# Antibody Fv substitutions against a Brachyspira lipoprotein

The target is a periplasmic or secreted lipoprotein from Brachyspira, or possibly one domain of it.

Target sequence: MKATYIITLLKKDGWFQVAQKGSHKQFKHNTKKGRVTVPYHSNIDLSIAVIKSIEKQAKIKILNK

Starting Fv: VH: QVQLVQSGAEVKKPGASVKVSCKASGYTFTNSVTNWMRQAPGQGLEWMGWINHSSGRPTYADKFQGRVTFTLDTSISTAYMELSRLRSDDTAVYYCAREPIRYIDSFEVKWGQGTLVTVSS VL: DVVMTQSPLSLPVTLGQPASISCRSSQSLLLNKDNSVLHWYLQKPGQSPQLLIYLASKRAWGVPDRFSGSGSGTDFTLKISRVEAEDVGVYYCMQDLSDHTTFGQGTKLEIK

Modelled complex:
């Protein structure tokens, strides 16, 4: 699953990028607390474990299981 | 069921601006995205950009950057698209389309009825 | 931006016969092994576009099963097993993998 598509889903949920440190982009939300960190480097697929971590941080459903 | 109702047709002169509204009826306006498209007479669909209702942050297609502005009025469940410095080739039907929260293996969208904007001298 | 190319652009069809529309993207639309972020719309005369197929092969709610989508990556096909009069209109493919959505040029389906 492409990191670029995960970032698009986050943006559609209202998350916006506030920083990038190396290969990691950091996102905030106006009404949801905390940060979401997405590994982002050259056309990489994210592992299921990373996607589940993003789901938990962002409080959204990405995996339909 | 949610319906999207757009404002009525407009006739404008070159150099003017137009503001098209897109009102959601039936329920919650938040936690969604509004896309804006246009279609010139006899032509295909062209994506103009989108706005997230929760963040208020737009993304504009490069072609429209600097001429288009997306805004929201959440109190009346309405999204707006304003296009400035109109030219005759901006004559088109303008559509809004609303995307609710989606899963990776699903996709939902509702389209407004379209708004004809005619730019003529 | 991702360029979407449809073929044919004009498709006259006899009622009851099959129809096939091709869509090719300039970049892979693979999200993962199972999903490509490619959607098909039909715009009937005088109407707003309506979703037919999403994620290359999934039928939208209420779409008849004579419509089917296939393909992955860069090459996609929409098929109508038996064309009916209500199928007249313009068909568009659309990619939604990136922040910037792009449409194909459209395929006008007409009854001969």

Every structure described here, like every gain, loss or neutral result, is a computational estimate rather than a measurement.

## Trial 1: L:Leu31Thr

When L:Leu31Thr is applied, predicted binding stays about the same. The substitution puts a small polar side chain in place of a hydrophobic one in CDR-L1. (L: and H: mark the binder's light and heavy chains, each numbered sequentially, and target residues have no prefix.) Neither version can be placed reliably on the target, so there are no contacts to compare. The starting design is kept.

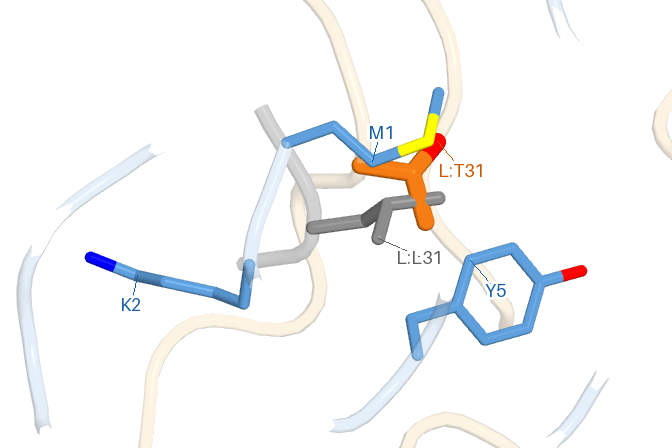
L:Leu31Thr is shown with the old side chain in gray, the new one in orange, and target residues Met1, Lys2 and Tyr5 in blue. Only one of the repeated predictions is pictured each time, with dashes for its possible hydrogen bonds; the discussion ignores those that don't recur across predictions.

## Trial 2: H:Arg57Phe

After H:Arg57Phe, the Fv is expected to bind more loosely. CDR-H2 trades a flexible, positively charged side chain for an uncharged aromatic ring. The binding orientation is uncertain both before and after, so the loss cannot be traced to a particular interaction. The arginine stays.

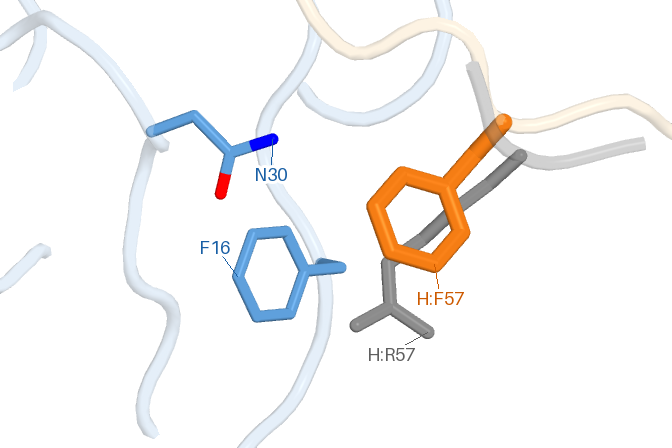
H:Arg57Phe is shown with target residues Phe16 and Asn30.

## Trial 3: H:Asn52Ser

H:Asn52Ser appears beneficial to predicted binding. With asparagine at this CDR-H2 position the complex has no well-defined arrangement, whereas with serine it settles into one, and H:Ser52 forms a hydrogen bond with the backbone of target Lys12. Both side chains can make hydrogen bonds, but serine is shorter and may let the loop approach the target more closely. This becomes the best design so far.

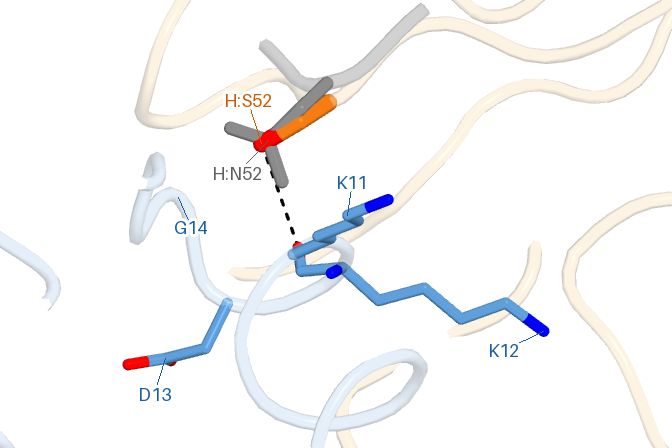
H:Asn52Ser is shown with target residues Lys11, Lys12, Asp13 and Gly14.

## Trial 4: L:Leu31Trp

Were the binder to take on L:Leu31Trp, the computed result would be essentially no change in binding. Like leucine, tryptophan rests against target Met1 and Tyr5 and shares a main-chain hydrogen bond with Lys2, so the larger ring finds no new partner. Elsewhere, L:Asp99 gains a hydrogen bond to Thr8, while H:Ser52 loses its bond to Lys12 and H:Ile104 loses contact with Met1. With no net benefit, leucine is retained.

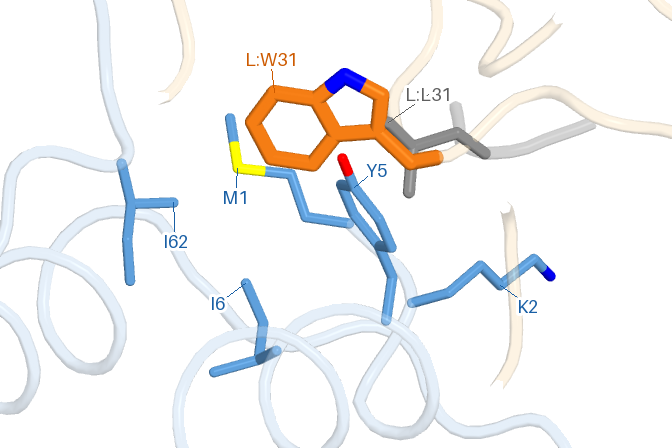
L:Leu31Trp is shown with target residues Met1, Lys2, Tyr5, Ile6 and Ile62.

## Trial 5: L:Ser98Thr

When L:Ser98Thr is applied, the modelled interaction with the target strengthens greatly. The local change in CDR-L3 is small: serine only grazes target Thr8, and threonine, with its added methyl group, grazes Thr4 as well.

The clearer gains are in CDR-H2. H:Ser52 adds a hydrogen bond to the Gly14 backbone, and H:Ser54 settles against Asp13 and hydrogen-bonds to His29. The branched threonine may steady its own loop and so alter how the whole Fv sits, although its direct contacts do not explain an effect this large. The substitution joins H:Asn52Ser in the best design so far.

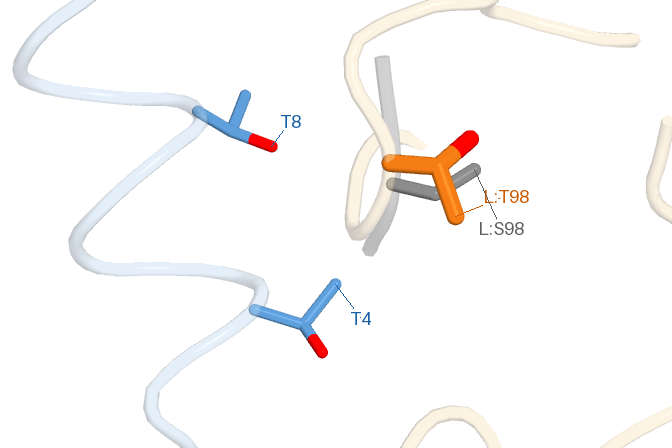
L:Ser98Thr is shown with target residues Thr4 and Thr8.

## Trial 6: H:Glu99Gly

After H:Glu99Gly, the Fv is predicted to bind far more loosely. The CDR-H3 glutamate forms a salt bridge with target Lys12, and glycine, which has no side chain, keeps no lasting contact with the target. The binder shifts, losing the bond from H:Ser52 to Gly14, the packing of H:Ser54 against Asp13 and its bond to His29.

New contacts from H:Ile101 to Asp13 and from L:Asp99 to Thr8 do not compensate. The salt bridge probably helps hold the orientation in which CDR-H2 engages. Glutamate stays.

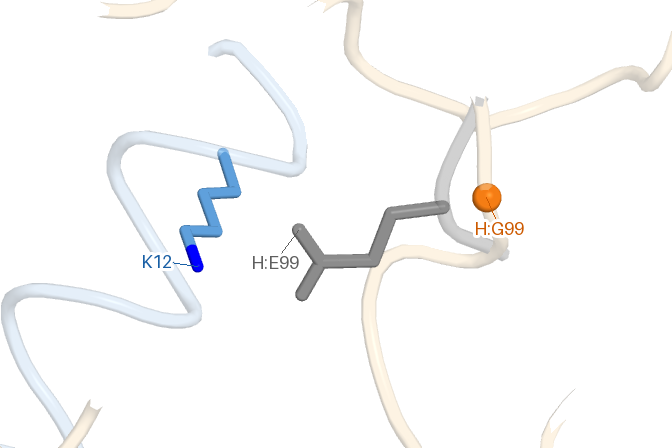
H:Glu99Gly is shown with target residue Lys12.

## Trial 7: L:Leu97Phe

L:Leu97Phe appears favorable for computed binding. In CDR-L3, leucine lies against target Tyr5 while its backbone hydrogen-bonds to Thr8. Phenylalanine preserves both interactions and extends to Lys2 and Thr4, and H:Ile101 also comes into contact with Asp13. The broad, flat ring plausibly covers more of the start of the target helix without disturbing the backbone bond. It is carried forward into the best design so far.

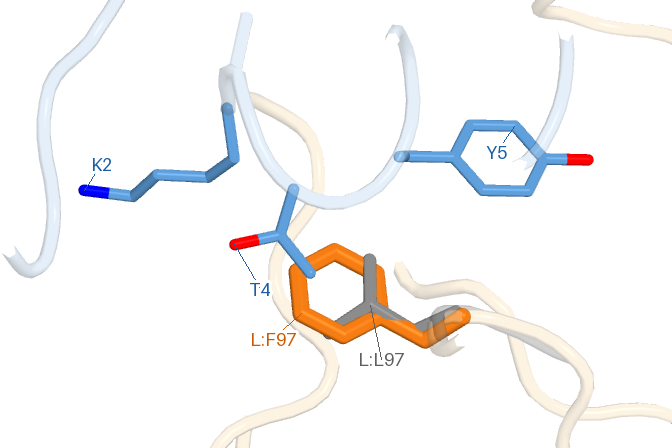
L:Leu97Phe is shown with target residues Lys2, Thr4 and Tyr5.

## Trial 8: L:Asp96Arg

Were the binder to take on L:Asp96Arg, the predicted result would be a large loss of binding. This CDR-L3 aspartate forms its own salt bridge with target Lys12, and arginine instead brings a positive charge close to that lysine. Packing is also lost between H:Ser54 and Asp13, and between H:Tyr103 and both Lys61 and Leu63. Charge repulsion, perhaps compounded by the longer side chain, is a likely cause. The substitution is dropped.

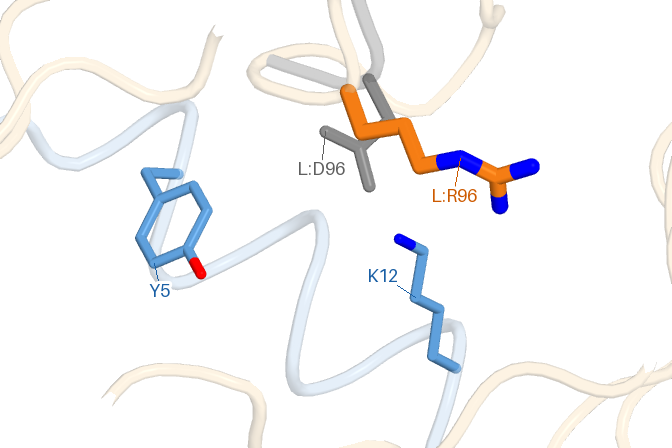
L:Asp96Arg is shown with target residues Tyr5 and Lys12.

## Trial 9: H:Tyr103Asn

When H:Tyr103Asn is applied, binding is expected to persist about unchanged. The CDR-H3 tyrosine lies along the target's C-terminal loop from Lys61 to Asn64, whereas the smaller asparagine reaches only Ile62. Meanwhile, neighboring H:Arg102 gains a hydrogen bond to Tyr5 and a contact with Leu9. These gains may offset the missing ring, or the ring may contribute less than its broad footprint suggests. The best design so far keeps tyrosine.

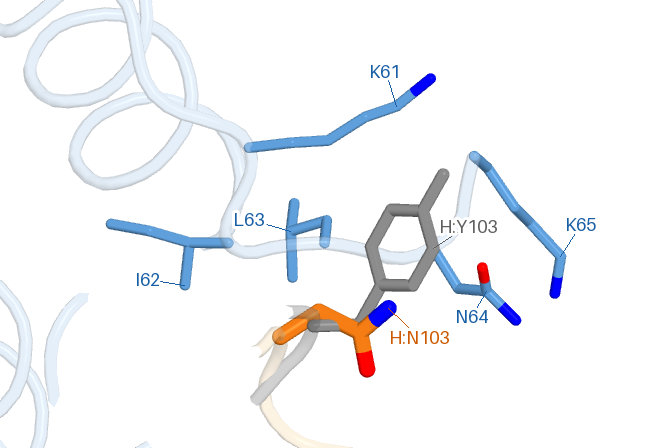
H:Tyr103Asn is shown with target residues Lys61, Ile62, Leu63, Asn64 and Lys65.

## Trial 10: H:Ser52Asn

After H:Ser52Asn, which restores the starting residue, the modelled Fv binds much more loosely. Serine hydrogen-bonds to the backbone at target Lys12 and Gly14, but asparagine keeps only the Lys12 bond. Nearby H:Ser54 loses its hydrogen bonds to the Asp13 backbone and His29, along with its packing against Asp13. A new bond from H:Arg102 to Tyr5 does not make up for this.

As in trial 3, the larger amide seems to prevent a close fit of CDR-H2, with part of the cost falling on a neighbor. Serine stays.

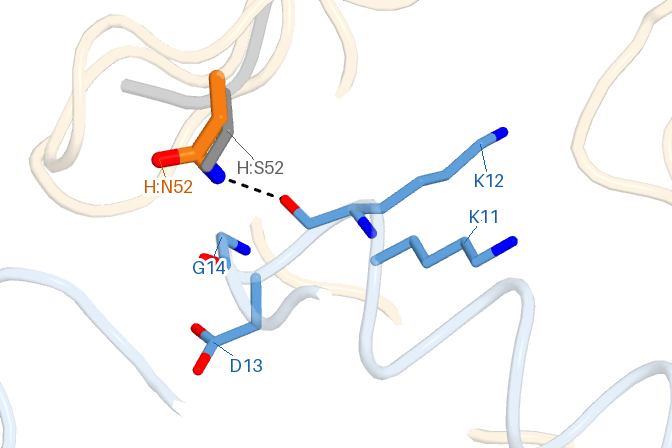
H:Ser52Asn is shown with target residues Lys11, Lys12, Asp13 and Gly14.

## Trial 11: H:Glu99Arg

H:Glu99Arg appears highly detrimental to predicted binding. The salt bridge to target Lys12 gives way to a close approach of positive charges. H:Arg102 also ends up near the like-charged Lys61, and H:Tyr103 parts from Ile62. Repulsion probably contributes, but glycine is also very damaging here, which suggests that losing the carboxylate is costly in itself. Glutamate is retained.

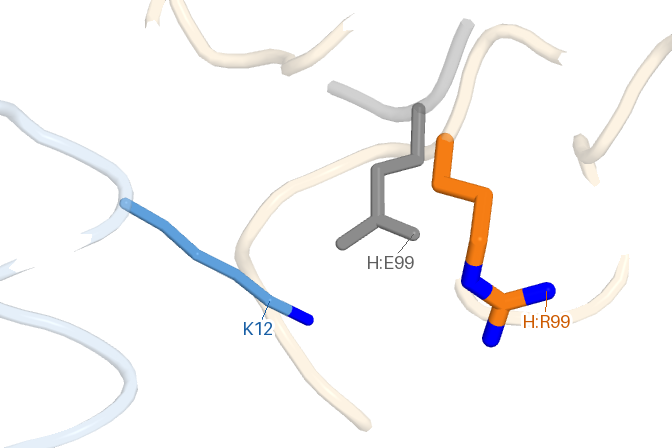
H:Glu99Arg is shown with target residue Lys12.

## Trial 12: L:Asp96Thr

Were the binder to take on L:Asp96Thr, the expected result would be no appreciable change in binding. Threonine gives up the salt bridge and only brushes target Tyr5, Thr8 and Lys12, while H:Tyr103 loses contact with Ile62.

The light chain's salt bridge therefore looks dispensable, and the damage from L:Asp96Arg more likely comes from the added positive charge or bulk. Acidic residues that pair with the same lysine need not be equally important. The best design so far keeps aspartate.

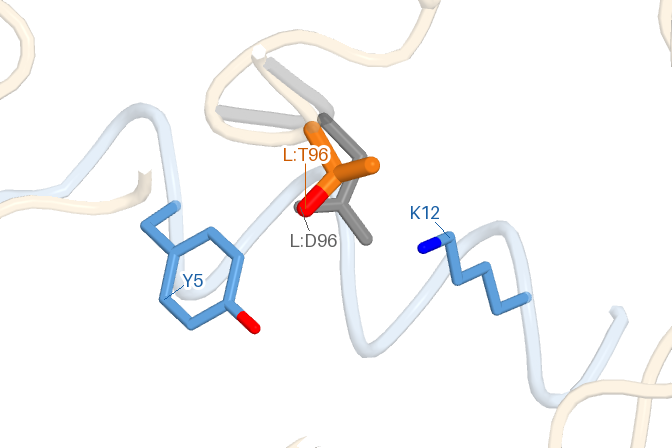
L:Asp96Thr is shown with target residues Tyr5 and Lys12.

## Trial 13: H:Trp50Tyr

When H:Trp50Tyr is applied, computed binding holds roughly steady. Either ring at this CDR-H2 position lies against target Lys11 and Lys12, and the tyrosine variant adds a contact between L:Asp99 and Thr8. Lysine has a long hydrocarbon stem that can rest on an aromatic face, and the smaller ring seems to offer enough surface. Tryptophan remains in place.

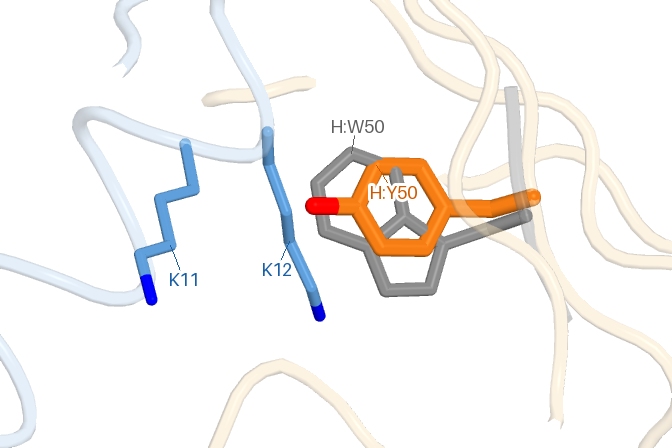
H:Trp50Tyr is shown with target residues Lys11 and Lys12.

## Trial 14: H:Ser52Gln

After H:Ser52Gln, the Fv is predicted to bind less tightly. Glutamine keeps the hydrogen bond to the target's Lys12 backbone and loses the one to Gly14, instead lying against Lys12, Asp13 and Gly14. H:Ser54 gives up its interactions with Asp13 and His29, just as it does with asparagine.

The added packing may explain why this loss is milder than asparagine's, but both amides appear too large for the hydrogen-bond network that serine allows. The substitution is not kept.

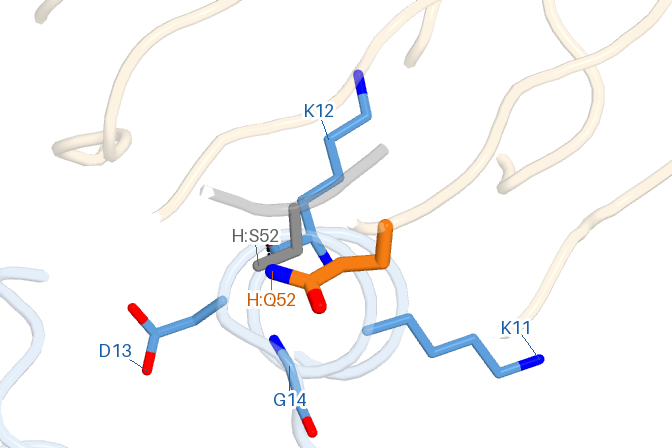
H:Ser52Gln is shown with target residues Lys11, Lys12, Asp13 and Gly14.

## Trial 15: H:Glu99Trp

H:Glu99Trp appears very harmful to modelled binding. Despite its size, tryptophan makes no stable target contact to replace the salt bridge with Lys12. H:Ser52 loses its bond to Gly14, and H:Ser54 loses its packing against Asp13 and its bond to His29. H:Arg102 comes to rest against Lys61 and Ile62 and hydrogen-bonds to the Ile62 backbone, without rescuing the design.

Tiny, positive and aromatic replacements all fare badly, which points to the missing negative charge as the shared cause. Glutamate stays.

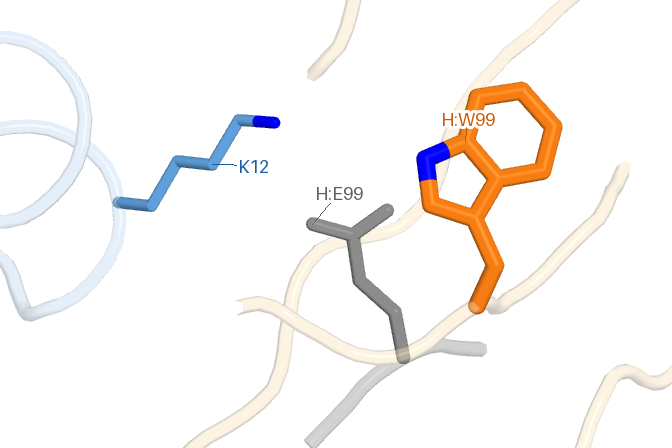
H:Glu99Trp is shown with target residue Lys12.

## The design with H:Asn52Ser, L:Ser98Thr and L:Leu97Phe

The best design overall is the one from trial 7, which carries these three substitutions. It is predicted to bind far better than the starting Fv, and its interface is modelled with confidence.

Final Fv: VH: QVQLVQSGAEVKKPGASVKVSCKASGYTFTNSVTNWMRQAPGQGLEWMGWISHSSGRPTYADKFQGRVTFTLDTSISTAYMELSRLRSDDTAVYYCAREPIRYIDSFEVKWGQGTLVTVSS VL: DVVMTQSPLSLPVTLGQPASISCRSSQSLLLNKDNSVLHWYLQKPGQSPQLLIYLASKRAWGVPDRFSGSGSGTDFTLKISRVEAEDVGVYYCMQDFTDHTTFGQGTKLEIK

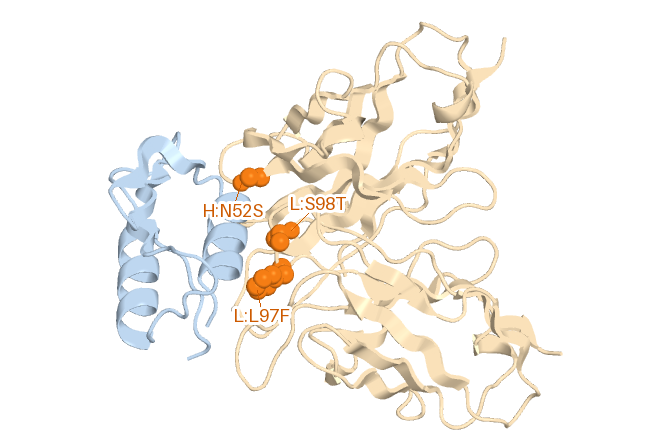
The whole final complex is shown with the target in pale blue, the binder in pale orange, and the side chains from H:Asn52Ser, L:Ser98Thr and L:Leu97Phe as orange spheres.

## What the predictions favor against this target

The predictions favor an interface built around target Lys12, near the end of the N-terminal helix. Its key partner is the acidic H:Glu99, with H:Val33, H:Ile101 and an aromatic ring at H:50, either tryptophan or tyrosine, packed around it. L:96 accepts aspartate or threonine, and L:Asp99 pairs with the adjacent Lys11.

Where the helix ends at Asp13 and Gly14, small hydrogen-bonding side chains are favored. Serine at H:52 reaches the target backbone and seems to leave H:Ser54 free to engage Asp13 and His29. H:Arg57 lies against Phe16 and is preferred to phenylalanine, though that comparison comes only from the starting design.

At the helix's other end, the predictions favor hydrophobic cover around Tyr5, supplied by L:Phe97, L:Leu31, L:Val37 and H:Ile104. Phenylalanine does better than leucine at L:97, while tryptophan adds nothing at L:31. Threonine is strongly preferred to serine at L:98 despite its slight contact. Along the target's C-terminal loop, H:Ile104 makes a main-chain hydrogen bond with Ile62, and H:103 tolerates asparagine in place of tyrosine.

The changes to avoid, on these predictions, are removing the acid at H:99, placing arginine beside Lys12 from either chain, and enlarging H:Ser52 to asparagine or glutamine.